# Tuning a nanobody against a thioredoxin-like protein

The binder covers a surface of helices, strands and loops on a thioredoxin-like protein from Endogonales, where charged and polar side chains mingle with hydrophobic ones. All structures and binding outcomes here are computed, and none comes from an experiment.

Target sequence: MSFRDIVRLPILSIFHSPACSKSRATLAILERAIPTAGDPTVPRFRLDVVEYTKQPPTSTQLRLAAQYLGLQGEAVQAMLRPDAPKVRDVDEMIQVVGQDPARLERPIVVDWEGAKAVIGRPPERVEELIRERIEGKDE

Starting nanobody: DVQLQESGGGLVQAGGSLRLSCAASGSLSNAALMGWWRQAPGKEREFVARISRRGRTLLADSVKGRFTISIDSAENTLALQMNRLKPEDTAVYYCFAMLRNDYWGQGTQVTVSS

The predicted pose of the binder on its target:
């Protein structure tokens, strides 16, 4: 029943580093937002926590994240750590992350249903994305 | 693992219609997105359409108003209805699903004659 299962809760992904305090703070904000007010057993969304150094993002995920962040050309550098190689476009950024996933900036949070993303620096930026998810403004 | 299999491609005259289908083996319950991409000879693979977990669709500008993406619940397939086809739509069409990995079908050829 594979395709019949797709009508489900929206999935948000966090590309997370447990070693990074901003990534941990962003994750905590997301986790606190999951329970529905008035019924904590009903989640508002699914949270996919990806330790990106162990499970690197796919090329499709990186391309879509860049698009949702509104980044193109050299501006995709914002998705990389400050000491990463210089890149000229999304294809080069994907190559840099593919060679060394530790060069990805963290955390990156993506709402796949809403086609929105943020870099959680500072962590509180994720609160706007969460508010939009809860209010359904991605309609 | 998920395996995807397209069907419904073929040769059609300009102005005609085709309906592509994609069947999956395995669970798509964790898929964030499903959709269709295409690749014309000598070109890079390009986005055509996607459908989200809540059934929201997004189509490339080049196919808006002509193509419709949907889930066929009776057949449990992802479908792409292609109307008013143009020679520029000639391509191999790929079903894809984005889980933690990217999954692509083998592709199905659509050829639109002028």

Residues are numbered sequentially along each chain, without an antibody scheme. Every swap is made in the binder, on the current lead, which at first is the starting nanobody.

## S29R and R50K

Problem: What happens with S29R in CDR1 and R50K in CDR2?

Solution: Predicted affinity decreases sharply. Binder S29 has a backbone hydrogen bond to target R46, while binder R50 grazes target W112, E113 and A115. The variant cannot be placed reliably. Repulsion from target R46 is conceivable, but neither swap is isolated.

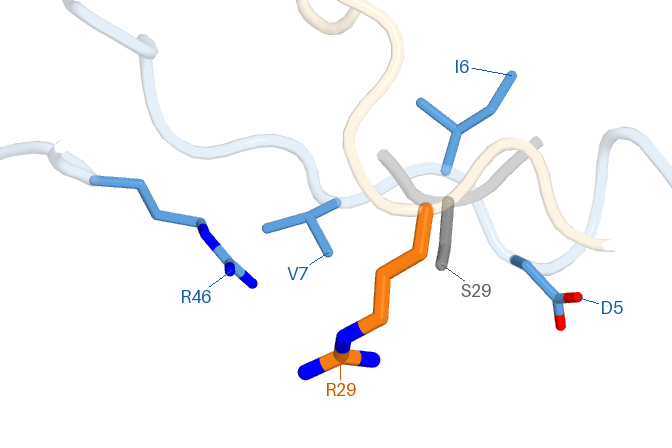
S29R near target D5, V7 and R46, with the old side chain gray, the new one orange and target residues blue. Dashes in these pictures mark polar contacts in a single prediction; the description keeps to bonds found in a majority of the models.

## R54S

Problem: How does R54S in CDR2 fare?

Solution: The modelled interface deteriorates badly. The arginine rests against target P10 and E113 and forms a salt bridge with D138. Serine leaves the binding position uncertain, probably because it lacks both reach and charge.

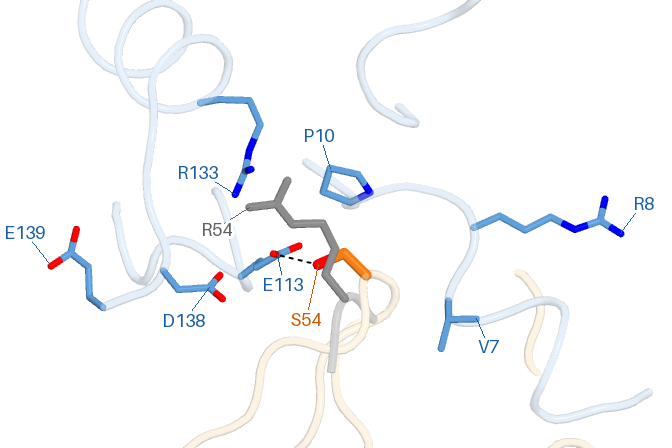
R54S with target P10, E113 and D138.

## S29D and D102E

Problem: What follows from S29D in CDR1 plus D102E in CDR3?

Solution: Predicted affinity decreases greatly, and no dependable pose emerges. Binder D102 hydrogen-bonds to target T58 and T60. The longer glutamate might overshoot these hydroxyls, though S29D could also be responsible.

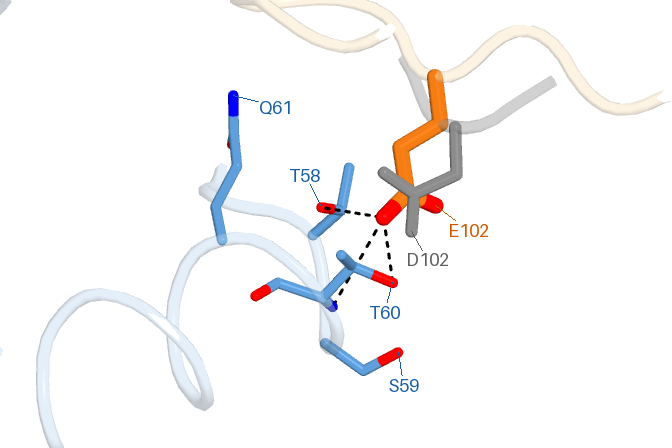
D102E with target T58, S59, T60 and Q61.

## R54L and D102L

Problem: What does leucine do at both positions, as R54L and D102L?

Solution: The modelled interface deteriorates severely, leaving no trustworthy placement. Leucine's side chain can neither pair with target D138 nor hydrogen-bond to T58 and T60. Either loss might suffice.

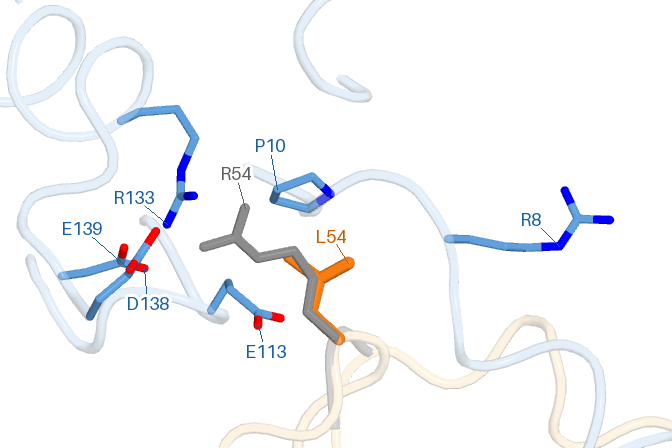
R54L, overlaid on the earlier pose, with target P10, E113 and D138.

## G26T and R100K

Problem: How do G26T in CDR1 and R100K in CDR3 perform together?

Solution: There is a large decrease in predicted affinity, and the pose becomes uncertain. Binder G26 has no lasting target contact, although glycine can permit unusual loop shapes. Binder R100 forms a salt bridge with target D48 and a hydrogen bond with Q55. The two effects cannot be separated here.

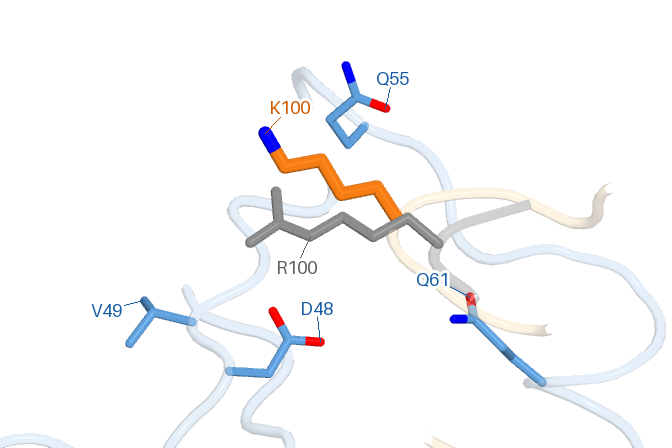
R100K with target D48, V49 and Q55.

## S29E and F96Y

Problem: What comes of S29E in CDR1 with F96Y in CDR3?

Solution: Predicted affinity increases, and this design becomes the current lead. Binder E29 keeps the backbone bond to target R46 and touches M1. Binder Y96 reaches target T60, where phenylalanine had no steady contact; its added hydroxyl may suit this polar patch. Binder R50 gains a hydrogen bond to target E113, while binder R54 loses one. Neither swap can take sole credit.

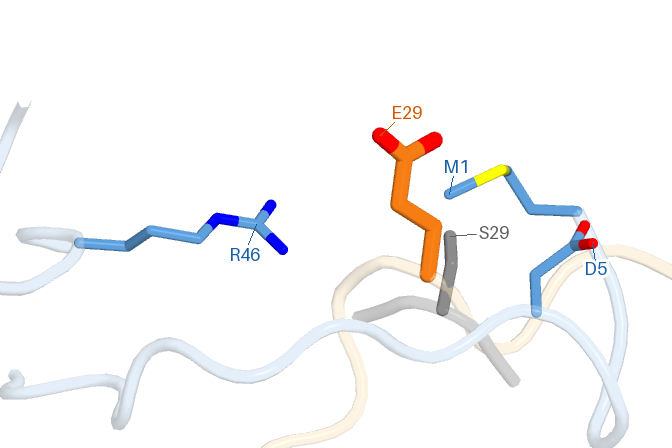
S29E with target M1, D5 and R46.

## R56L

Problem: What is the effect of R56L in CDR2?

Solution: The modelled interface deteriorates. Arginine lies against target D138 and E139, forming a salt bridge with D138, whereas leucine makes no lasting contact. The target's acidic tail seems to favor a long, positive partner.

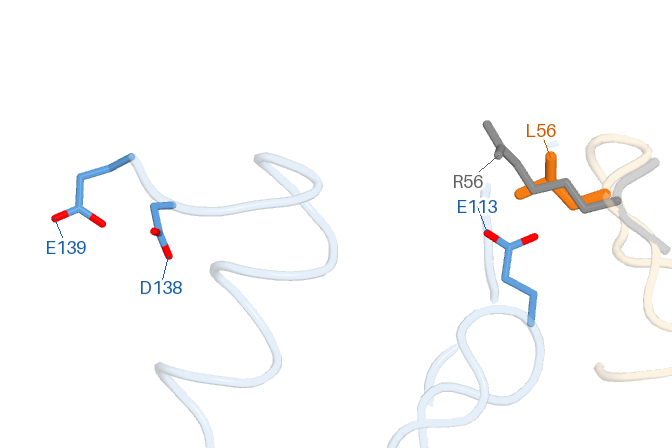
R56L with target E113, D138 and E139.

## L99I

Problem: How does L99I in CDR3 compare?

Solution: Predicted affinity decreases steeply, with no reliable pose. Binder L99 bonds to target Q61 through its backbone, which isoleucine also has, so the contacts leave this result unexplained.

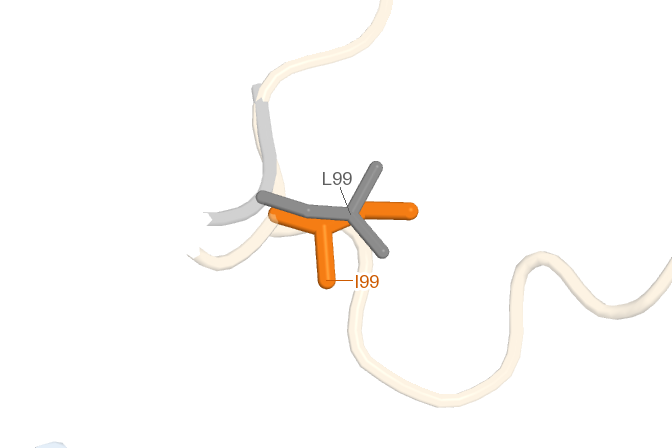
L99I, with no target residue close enough to draw.

## R100K

Problem: What does R100K do alone?

Solution: The modelled interface improves, making this design the current lead. Lysine keeps a backbone hydrogen bond and contact with target Q55 but gives up arginine's salt bridge to D48 and contacts with V49 and V50. Binder L99 also loses its bond to target Q61. These losses do not explain the gain. The earlier paired result now casts suspicion on G26T, though that design had a different background.

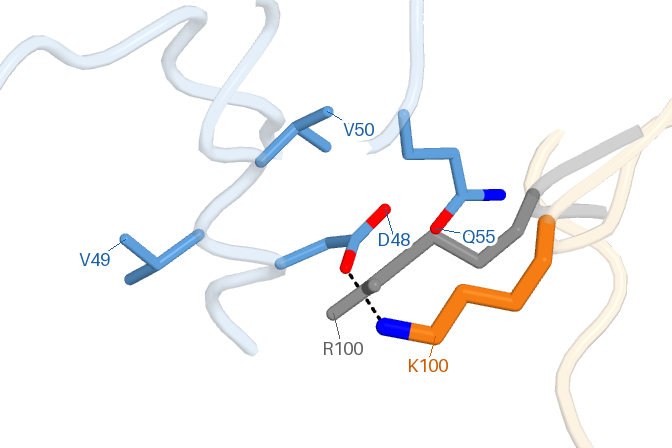
R100K with target D48, V49, V50 and Q55.

## D102Y

Problem: What happens with D102Y in CDR3?

Solution: A large decrease in predicted affinity follows, and the placement is unreliable. Aspartate's compact carboxylate hydrogen-bonds to target T58 and T60, an arrangement that a bulky, neutral ring probably cannot reproduce.

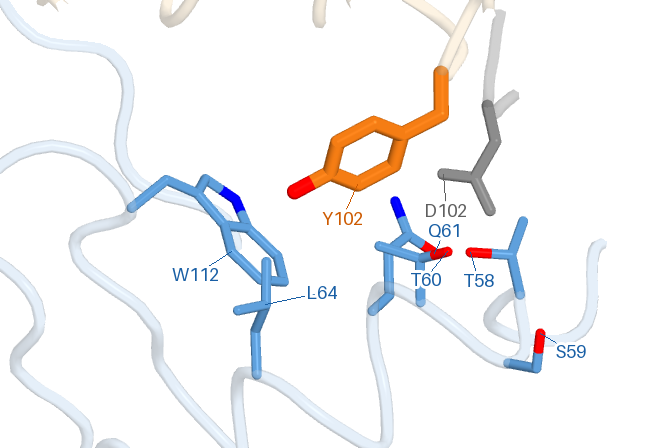
D102Y, overlaid on the earlier pose, with target T58, T60 and Q61.

## L99T

Problem: How does L99T in CDR3 fare?

Solution: Predicted affinity increases, and this design takes over as the current lead. Leucine only brushes target Q61, while threonine restores the backbone hydrogen bond. In CDR2, binder R50 gains a hydrogen bond to target W112, and binder S52 and R54 gain bonds to target E113. A small polar side chain may help the loop settle. Branching near the backbone cannot be the whole reason, since isoleucine shares it.

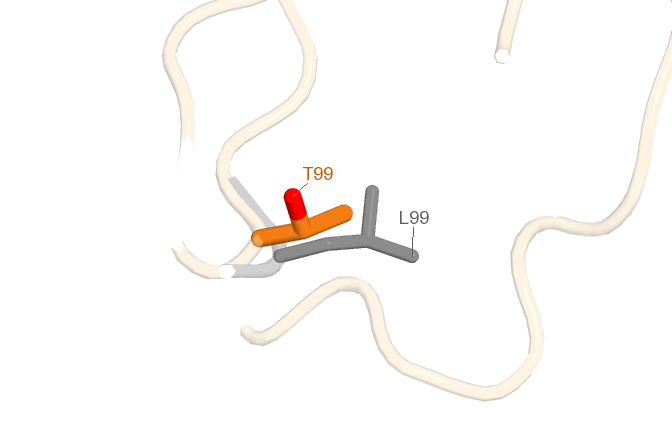
L99T, with no target residue near enough to show.

## S52K

Problem: What does S52K bring to CDR2?

Solution: The modelled interface deteriorates markedly. Lysine still touches target E113 but loses serine's hydrogen bond. Neighboring binder R53 forms a salt bridge with target E113 and loses its hold on target L9 and I11. The longer side chain appears to disturb the loop, despite its complementary charge.

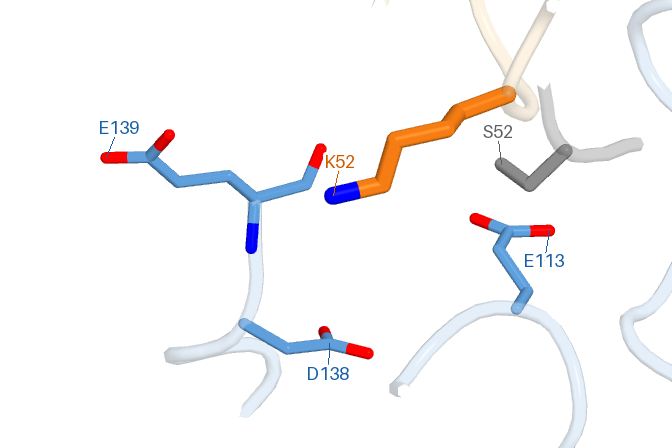
S52K with target E113, D138 and E139.

## R50T and D102N

Problem: What results from R50T in CDR2 with D102N in CDR3?

Solution: Predicted affinity decreases heavily, and no pose can be trusted. Threonine is probably too short for arginine's bonds to the backbone of target W112 and E113. Asparagine keeps aspartate's size but removes the charge beside target T58 and T60. Either swap could be responsible.

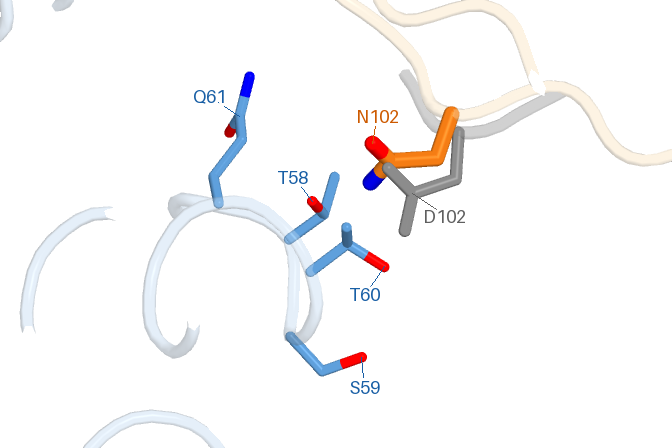
D102N, overlaid on the earlier pose, with target T58, T60 and Q61.

## L28E and T99Q

Problem: How do L28E in CDR1 and T99Q in CDR3 combine?

Solution: The modelled interface deteriorates greatly. Glutamate loses leucine's light contact with target F3, and glutamine loses threonine's backbone bond to target Q61. Binder K100 bonds to that residue instead, and binder W37 meets target R63. This suggests a shifted fit, attributable to neither swap alone.

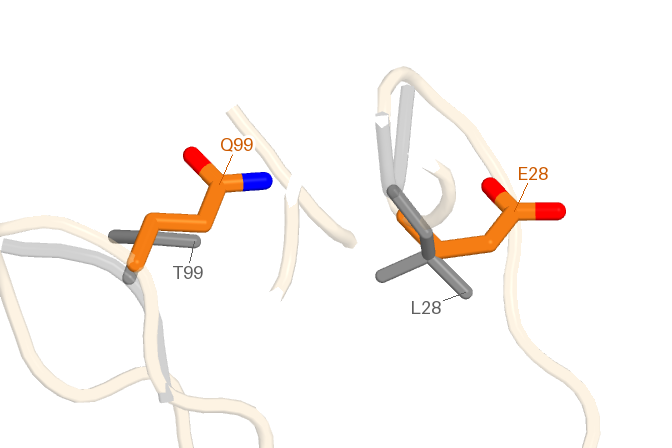
L28E and T99Q, with no target residue close enough to draw.

## E29Y

Problem: What is the effect of E29Y in CDR1?

Solution: Predicted affinity decreases sharply. Glutamate only skims target R46 in the current lead, whereas tyrosine lies against target V7 and R46 and makes a backbone bond to the latter. However, binder framework residue S73 loses its backbone bond to target R4. The ring may displace this edge of the interface, outweighing the added contacts.

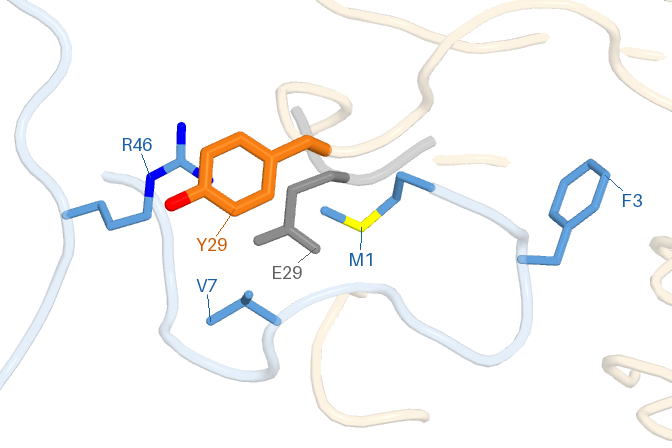
E29Y with target F3, V7 and R46.

## R54D and M98F

Problem: What follows from R54D in CDR2 plus M98F in CDR3?

Solution: The modelled interface deteriorates drastically, with no credible placement. Aspartate puts a negative charge where arginine meets target P10 and E113. Phenylalanine puts a rigid ring where flexible methionine fits against target Q61 and W112. Either could be harmful.

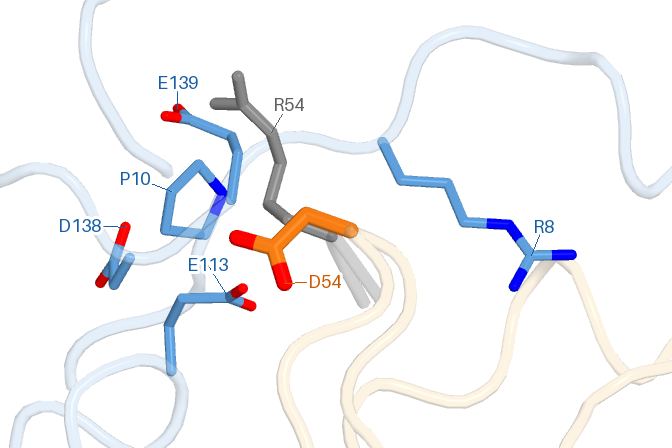
R54D, overlaid on the earlier pose, with target P10, E113 and D138.

## The resulting design

The best design carries S29E, F96Y, L99T and R100K. Its predicted affinity is far higher than the starting nanobody's, and its interface is modelled with confidence.

Final nanobody: DVQLQESGGGLVQAGGSLRLSCAASGSLENAALMGWWRQAPGKEREFVARISRRGRTLLADSVKGRFTISIDSAENTLALQMNRLKPEDTAVYYCYAMTKNDYWGQGTQVTVSS

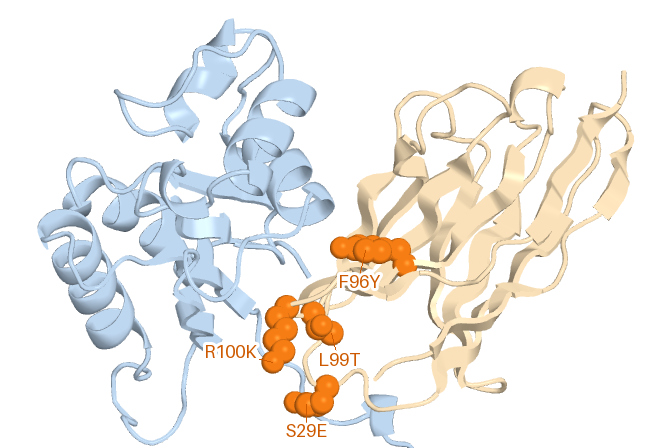
The final complex, with the target pale blue, the binder pale orange and changed side chains as orange spheres.

## What this target wants

Around target E113, the predictions favor a small hydrogen-bonding serine at binder position 52 and long, positive side chains at 54 and 56, toward the acidic tail. Binder R50 bonds to the backbone of target W112 and E113, while binder R53 spans target R8, L9 and I11.

At target T58, T60 and Q61, they favor a compact carboxylate at binder 102 and threonine at 99, with binder M98 against target Q61 and W112. Lysine is preferred to arginine at binder 100, and binder Y96 and E29 are supported as a pair. Binder N30 holds target R46, and binder S73 and N76 hold target R4.

The predictions argue against bulk at binder 29, 52 and 102, isoleucine at 99, and removing the arginines at 54 and 56. Extra contacts or a new salt bridge need not raise predicted affinity when neighboring hydrogen bonds are lost.